Student: The target is a bacterial HTH arsR-type domain-containing protein, with this sequence: MEKYNQINREHTHSHSTPIEEYPIGEETLYNLAELFKVFGDPTRIRILYALSAQELCVQDIADTLSMTQSAISHQLRILKQMSLVKYRRDGKTVYYSLADDHVSTIMKQGLEHVCE

The starting binder is this antibody Fv: VH: QVQLVQSGAEVKKPGSSVKVSCKASGYTFTSYSISWVRQAPGQGLEWMGRINAGSGSTNYAQKFQGRVTITADKSTSTAYMELSSLRSEDTAVYYCARLVLTVTLGIPMDYWGQGTTVTVSS VL: QSVLTQPPSASGTPGQRVTISCSGSSSKTKAFLINWYQQLPGTAPKLLIYDNNKRARGVPDRFSGSKSGTSASLAISGLQSEDEADYYCAAWDFFINEIVFGGGIKLTVL

Predicted complex (target, then binder):
């Protein structure tokens, strides 16, 4: 007596394509989440706060946060990759600042909320 | 040894401009910012703005935006504050002060110039 | 409308402990790091305390700062006649990108 195996595998036409008509793309929401993970680091938040007040070189940031210059340079690279900071050169010295006003606005809104 | 030495007193007419100098010595000028703070007779302290002496980047208090210009000359270690369209209420002592860039997040002014009296009268 | 508010005056006698206050006008001032300046008559201001409670170089330990929520205080123990001055609280206001000062408090020593 043949086993009841009525699974119709041939009827599975090509499965539906990924849902690509979302009003906000899943990639955009993923990138937003990745942005907030970068903000969610205590050291990176302290760097962004220091830079909101003034433009600083790596040595000044390191001194302000009591960390090594190599540790600060590593964090600045992460921040630069996410377009949260920018830099310019003046001779041998590289100065960092917040990338734009959006970064400052995110910081202000977050601080206002936690101070409530 | 840190010193900030300001230019001498000025008497100005309404509608004119004044430019006060602040010569720094005893430290690396380009590693710090310079703030300008004024004090009218019998009144409190009022922040006007600042310059990063290394980058040349400026930040002005909203009250003075459009009338104040702060500059720095790295070759002479000197900062300048120019206030235009002077009025009688601009009569004050004008101070420069060095902003601390390290070991602090509070941005204190640790050394101050002696002050420059600017009198605006007709 | 001031972001930082101070009483206009205070007084004490030599040897006493006096406390000088600075009040933030909104909850945003919880995020502030308060600096304190002394201005002796006819002179430029001098930094006493930075980042709420850290003494500047050369400042005697009878000066101390504290902050709780939106309120900051400068305490002076062992009050001396040379402490007669104006005292200002100040902070970098991150929300408007300006340094703000309290109105100042004139301390009279008997």
């Amino acid at each position: 007596m043949e086993k009841y195996n009525q699974i119709n595998r041939e009827h599975t036409h090509s499965h539906s394509t990924p849902i690509e008509e979302y009003p906000i793309g899943e990639e955009t929401l993923y990138n937003l989440a990745e942005l907030f993970k970068v903000f969610g680091d205590p050291t990176r938040i302290r760097i962004l706060y220091a830079l909101s007040a003034q433009e600083l070189c790596v040595q000044d940031i390191a001194d302000t946060l009591s960390m090594t210059q190599s540790a600060i340079s590593h964090q600045l690279r992460i921040l630069k990759q996410m377009s949260l900071v920018k830099y310019r050169r003046d001779g041998k010295t590289v100065y960092y600042s917040l990338a734009d006003d959006h970064v400052s606005t995110i910081m202000k809104q977050g601080l206002e909320h936690v101070c409530e | 040894q840190v010193q900030l030495v300001q230019s001498g007193a000025e008497v100005k007419k309404p509608g004119s401009s004044v430019k006060v100098s602040c010569k720094a010595s005893g430290y690396t000028f380009t590693s710090y910012s310079i703030s300008w703070v004024r004090q009218a007779p019998g009144q409190g302290l009022e922040w006007m703005g600042r310059i990063n002496a290394g980058s040349g980047s400026t930040n002005y208090a909203q009250k003075f935006q459009g009338r104040v210009t702060i500059t720095a000359d790295k070759s002479t270690s000197t900062a300048y504050m120019e206030l235009s369209s002077l009025r009688s209420e601009d009569t004050a002592v004008y101070y420069c002060a060095r902003l601390v860039l390290t070991v602090t997040l509070g941005i204190p002014m640790d050394y101050w110039g002696q002050g420059t009296t600017v009198t605006v009268s007709s | 409308q001031s972001v930082l508010t101070q009483p206009p005056s205070a007084s004490g006698t030599p040897g006493q402990r006096v406390t000088i206050s600075c009040s933030g006008s909104s909850s945003k001032t919880k995020a502030f790091l308060i600096n304190w300046y002394q201005q002796l008559p006819g002179t430029a201001p001098k930094l006493l305390i930075y980042d709420n409670n850290k003494r500047a170089r050369g400042v005697p330990d009878r000066f101390s700062g504290s902050k709780s929520g939106t309120s900051a205080s400068l305490a002076i123990s062992g009050l001396q006649s040379e402490d007669e001055a104006d005292y200002y609280c100040a902070a970098w206001d991150f929300f408007i990108n300006e340094i703000v000062f309290g109105g100042g408090i004139k301390l009279t020593v008997l």

Tutor: Every structure and outcome here comes from computational prediction, with nothing measured in an assay.

Student: Numbering each chain sequentially, does binding rise after VL A31G and VL F95W?

Tutor: No, predicted binding falls sharply, so the start remains the working design. VL A31 only grazes target Y49 and C115, while VL F95 rests against target K108, L111 and E112. The mutant has no reliable pose. Tryptophan may be too bulky, or glycine may loosen its loop.

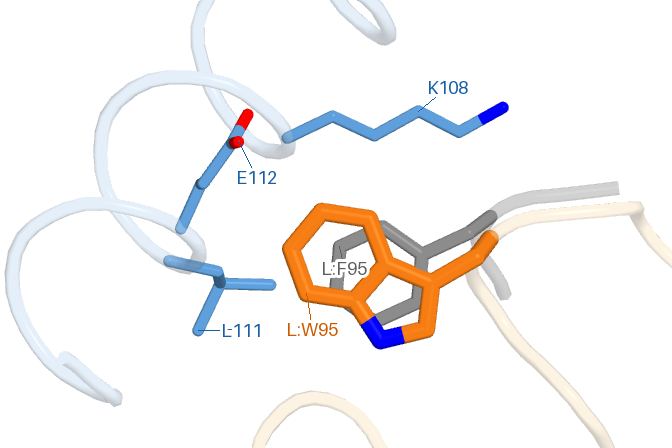
VL F95W near target K108, L111 and E112, with the old side chain gray, the new one orange and target residues blue. Here and below, any dashes link polar atoms that lie close in one sampled model; the text follows the consensus of the predictions, so the two can differ.

Student: Do VH G54D and VL F94G strengthen the hold on the target?

Tutor: No, modelled binding gets much weaker, and both are dropped. VH G54 brushes target R88, and VL F94 covers target Y49, S52, M107, K108 and L111. The mutant cannot be placed confidently, but stripping a side chain from that largely hydrophobic patch is a plausible cost.

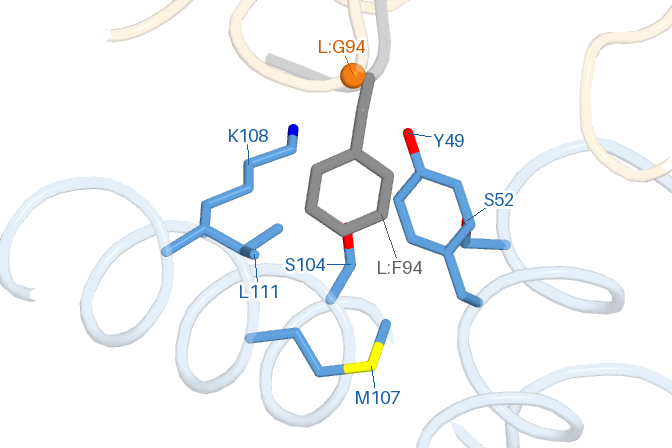
VL F94G with target Y49, S52, M107, K108 and L111.

Student: True or false: VH R50E with VH L105F would favor binding.

Tutor: False; the pair is predicted to disfavor it, so neither stays. VH R50 hydrogen-bonds to the backbone of target A53, and VH L105 nestles among target Y49, A50, T64 and L65. Glutamate cannot donate that bond, and phenylalanine may fit poorly, though the mutant's pose is too uncertain to tell.

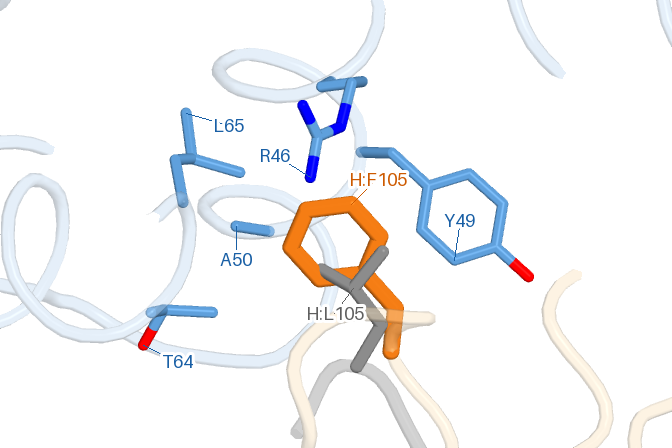
VH L105F with target Y49, A50, T64 and L65.

Student: Is the mutant with VH T102V and VL F94I worth pursuing?

Tutor: Yes, it is predicted to bind better and becomes the working design. VH T102 lies against target D60 and D63, which valine only skims. VL I94 keeps target Y49, S52 and L111 but gives up M107 and K108, and the VL A31 backbone gains a hydrogen bond to target Y49. A smaller hydrophobic residue may seat VL better, though either mutation could be responsible.

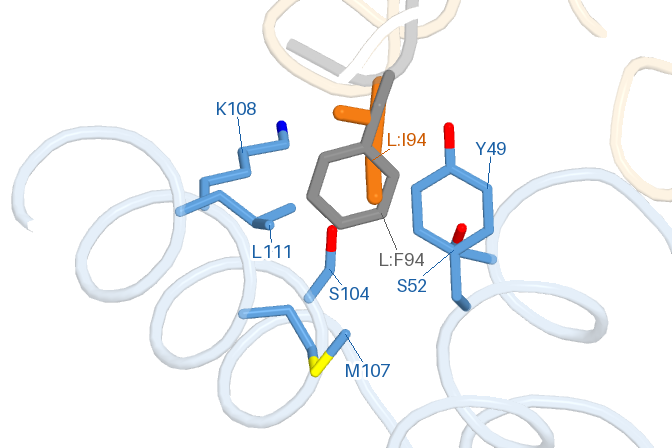
VL F94I with target Y49, S52, M107, K108 and L111.

Student: Are VH F29R and VH S33D bad news for binding?

Tutor: No, good news: computed binding rises, and both carry forward. VH F29 has no stable target contact, whereas arginine forms a salt bridge with target D60. VH S31 also gains a hydrogen bond to target E55 and contact with Y95. VH position 33 makes no lasting contact either way, so charge pairing is an appealing explanation, but it is not isolated.

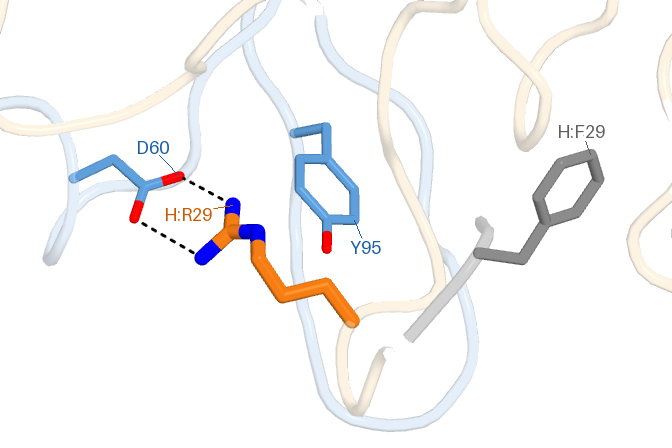
VH F29R with target D60 and Y95, the old binder overlaid on the new pose.

Student: Does binding rise after VH V100T and VL F95E?

Tutor: No, it is predicted to fall steeply, so neither is kept. VH position 100 has no steady contact before or after. At VL 95, a ring lying on target K108, L111 and E112 becomes a negative charge beside E112, and VL K28 loses its contact with that glutamate. Repulsion and lost packing probably both hurt.

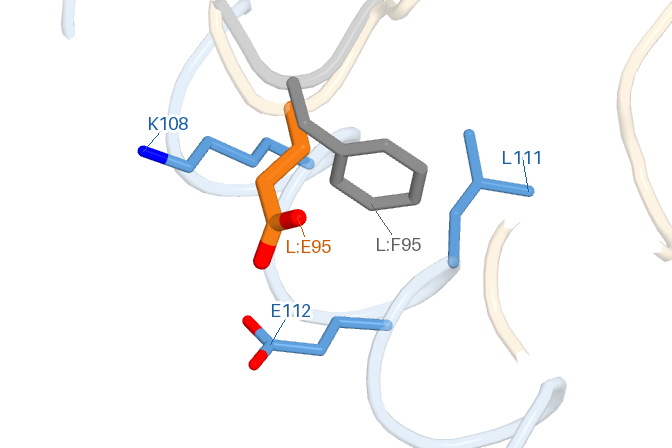
VL F95E with target K108, L111 and E112.

Student: Do VH R50Y and VL F95Q tighten the grip?

Tutor: No, expected binding is far weaker, and the working design stands. These mutations replace the arginine bonded to target A53's backbone and the ring against target K108, L111 and E112. No dependable pose emerges, but even an uncharged polar residue may suit that helical surface poorly.

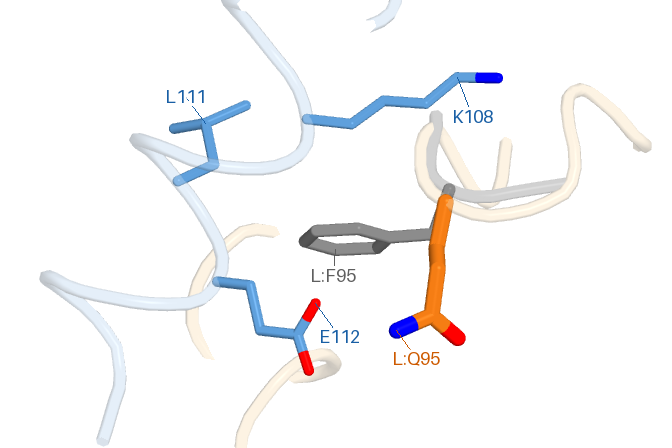
VL F95Q with target K108, L111 and E112, the mutant overlaid on the earlier design's pose.

Student: True or false: VH S31T with VH V102G would favor binding.

Tutor: False; predicted binding is about the same, so they are not adopted. VH T31 stays against target Y95, with its hydrogen bond switching from target E55 to R88. VH G102 only grazes target D60, where valine packs. The VH V100 backbone gains a bond to target Q54 while VH N52 loses packing with target E55, so the changes may cancel.

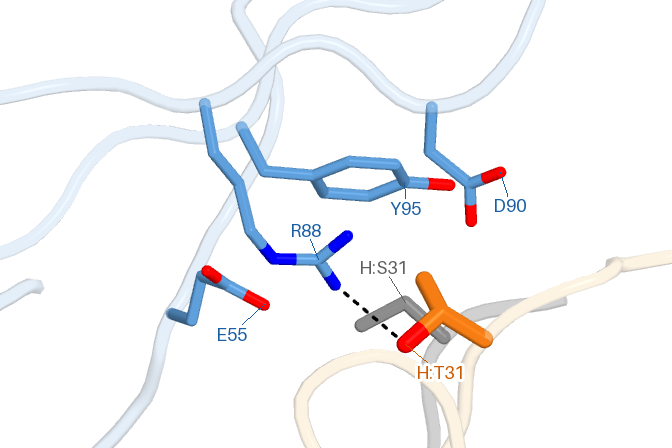
VH S31T with target E55, R88, D90 and Y95.

Student: Is the mutant with VH N52R and VH S55G worth pursuing?

Tutor: No, it binds far worse in the prediction and is set aside. VH N52 hydrogen-bonds to target E55; arginine merely lies against Q54 and E55, despite its complementary charge. VH G55 loses most of serine's contact with target R88. The VH R29 salt bridge and the VH S31 contacts also vanish, suggesting that the disturbance spreads to the neighboring loop.

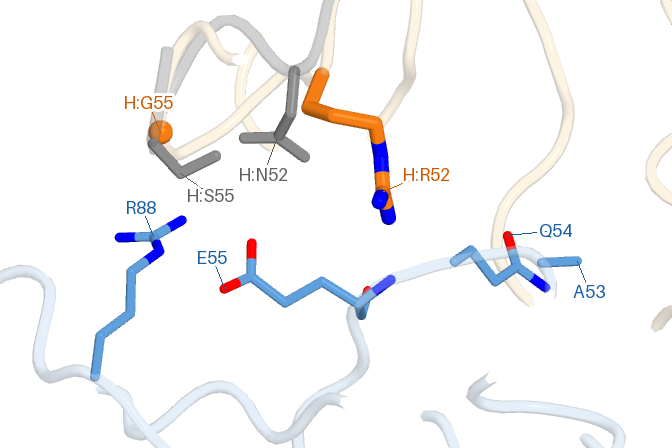
VH N52R and VH S55G with target A53, Q54, E55 and R88.

Student: Do VH N52K and VH L101N spell trouble for binding?

Tutor: Yes, modelled binding suffers badly, so both are discarded. VH N101 adds a hydrogen bond to target Q54, which leucine only packs against. But VH K52 loses target E55 and just brushes A53, and VH S31 loses its bond to that glutamate too. Target E55 may prefer short hydrogen-bonding partners to long cations.

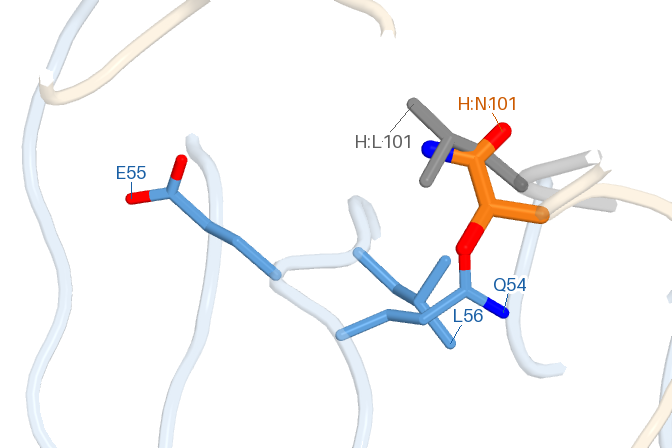
VH L101N with target Q54, E55 and L56.

Student: Does binding rise after VH R50K and VL K28N?

Tutor: No, it is predicted to stay roughly flat, and the working design is unchanged. VH K50 preserves arginine's hydrogen bond to the target A53 backbone. VL N28 gives up a salt bridge with target E112 and only skims E112 and C115, so that bridge may contribute little.

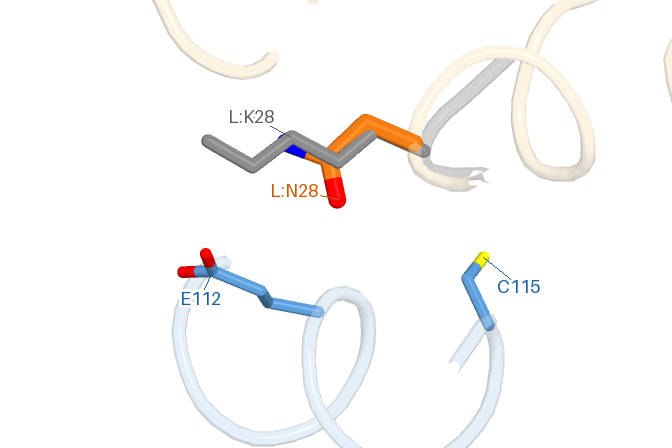
VL K28N with target E112 and C115.

Student: Do VH V103A and VH I107Y strengthen the hold?

Tutor: Yes, predicted binding strengthens greatly, and this becomes the working design. VH V103 leans on target D63, whereas alanine makes backbone-to-backbone hydrogen bonds with D63 and T64. VH I107 touches target A53 and Q54; tyrosine keeps A53 and hydrogen-bonds to Q54.

The pose shifts as well. VH R29 gains a salt bridge to target D63, VH D33 bonds to target Q54, and VH S31 trades target E55 and Y95 for D60, while VH R50 releases target A53. The smaller residue may let the backbones approach as tyrosine adds a polar anchor, but their shares cannot be separated.

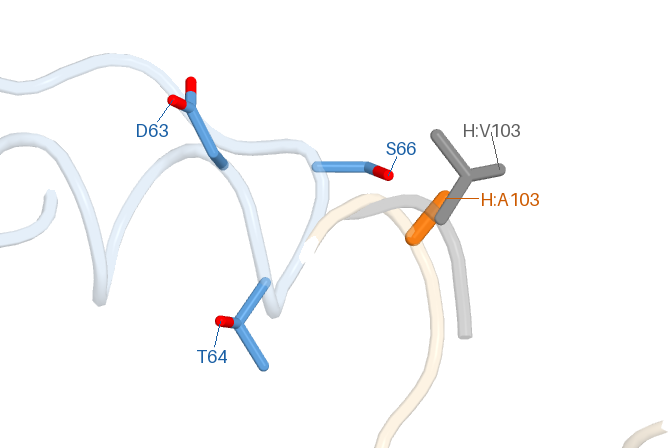
VH V103A with target D63, T64 and S66, the old binder overlaid on the new pose.

Student: True or false: VL K30V with VL F95M would favor binding.

Tutor: False; it is expected to disfavor binding strongly, so neither stays. VL K30 touches target C115 and hydrogen-bonds to its backbone, a bond valine's side chain cannot make. Flexible methionine may also be a poor substitute for the flat ring on target K108, L111 and E112. Without a trustworthy pose, both remain guesses.

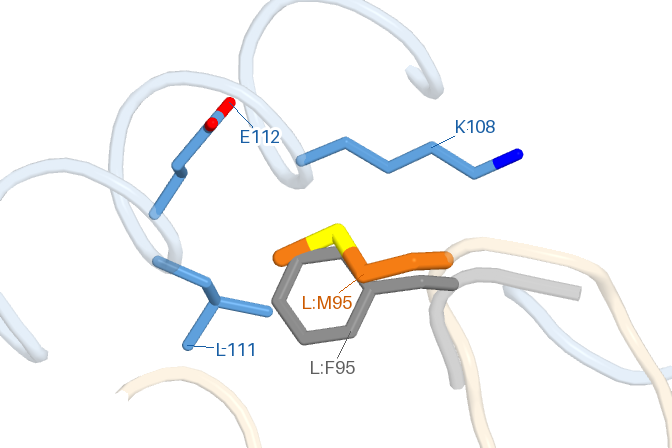
VL F95M with target K108, L111 and E112.

Student: Is the mutant with VL S27L and VL K30M worth pursuing?

Tutor: No, computed binding is much worse, and it is dropped. VL L27 packs against target C115 and E116, which serine hardly reaches, but VL M30 loses lysine's bond to the C115 backbone. Farther away, VH R29 loses target D63, and VH D33 and R50 lose their bonds to target Q54. The gains, including VH R50's return to target A53, apparently cannot compensate.

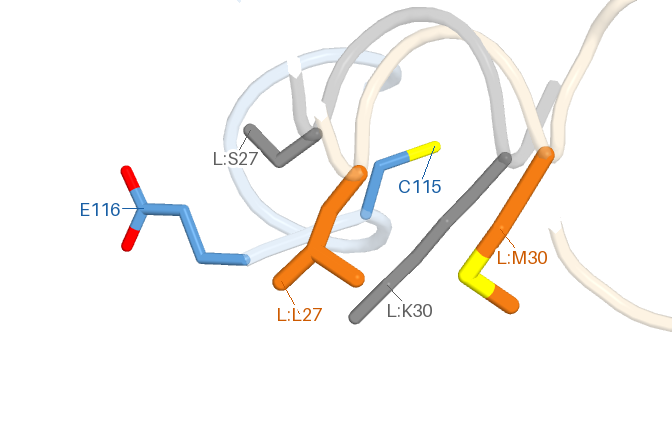
VL S27L and VL K30M with target C115 and E116.

Student: Are VH L101E and VH L105V bad news?

Tutor: Yes, predicted binding suffers heavily, so both are left behind. VH L101 bonds through its backbone to target T64; glutamate loses this and grazes target D60, a like charge. VH V105 keeps only target Y49, losing A50, T64 and L65. The pose shifts, and VH R29 parts from target D63. Repulsion and a shorter hydrophobic anchor could each contribute.

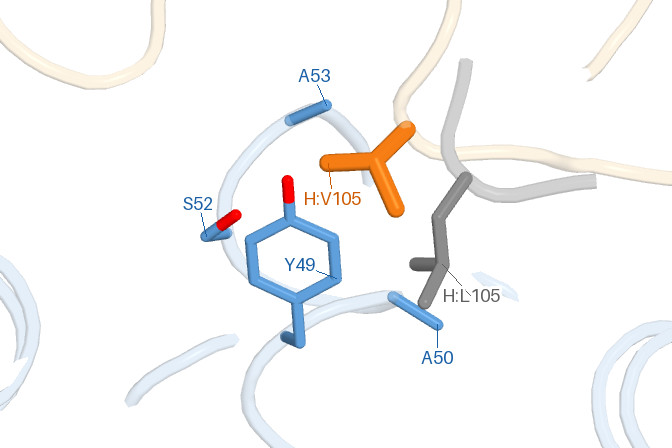
VH L105V with target Y49, A50, S52 and A53, the old binder overlaid on the new pose.

Student: Does binding rise after VH R29Y and VL S27R?

Tutor: No, modelled binding falls a long way, and neither is retained. VH R29 forms salt bridges with target D60 and D63, while tyrosine finds no steady partner. VH S31 and S55 lose contacts too. VL R27 meets target E116 more fully than serine does, but that seems too little to replace the lost charge pairing.

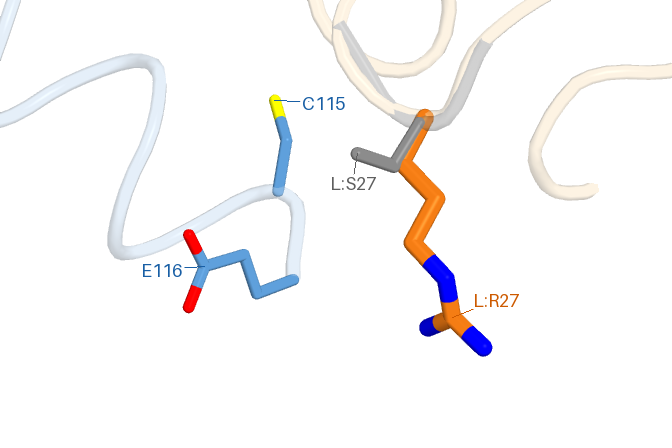
VL S27R with target C115 and E116.

Student: Which design comes out best overall?

Tutor: The one carrying VH F29R, S33D, T102V, V103A and I107Y, plus VL F94I. Its interface is confidently modelled, and it is predicted to bind far better than the start.

Its sequence is: VH: QVQLVQSGAEVKKPGSSVKVSCKASGYTRTSYDISWVRQAPGQGLEWMGRINAGSGSTNYAQKFQGRVTITADKSTSTAYMELSSLRSEDTAVYYCARLVLVATLGYPMDYWGQGTTVTVSS VL: QSVLTQPPSASGTPGQRVTISCSGSSSKTKAFLINWYQQLPGTAPKLLIYDNNKRARGVPDRFSGSKSGTSASLAISGLQSEDEADYYCAAWDIFINEIVFGGGIKLTVL

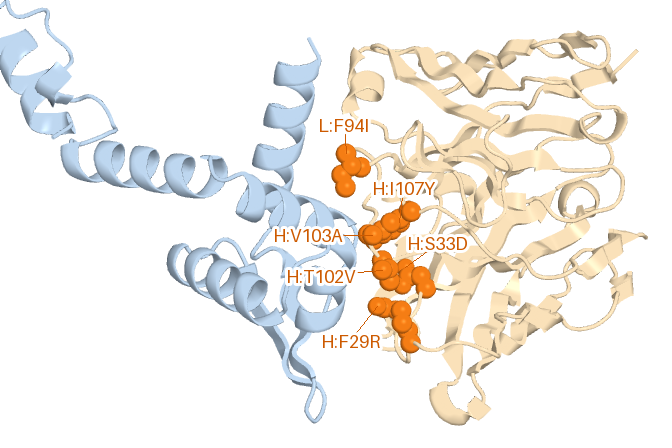
The whole final complex, with the target pale blue, the binder pale orange and side chains that differ from the start as orange spheres.

Student: What does this target want from a binder?

Tutor: The mutations come in pairs, so individual preferences are inferences. In VH, the predictions favor arginine at 29 facing target D60 and D63, and a small residue at 103, with its loop's backbone bonded to target D63 and T64. They also favor hydrogen-bonding partners for target Q54, supplied by VH D33, R50 and Y107.

On the target's helices, they favor closely fitting hydrophobic side chains: VH L105 against target Y49, A50, T64 and L65, VL I94 against target Y49 and S52, and VL F95 against target K108, L111 and E112. VL K30 adds a hydrogen bond to the target C115 backbone.

They disfavor mutants that replace VL F95, VL K30 or VH L105, reduce VL 94 to glycine, put a long cation at VH 52, or bring glutamate near target D60 or E112.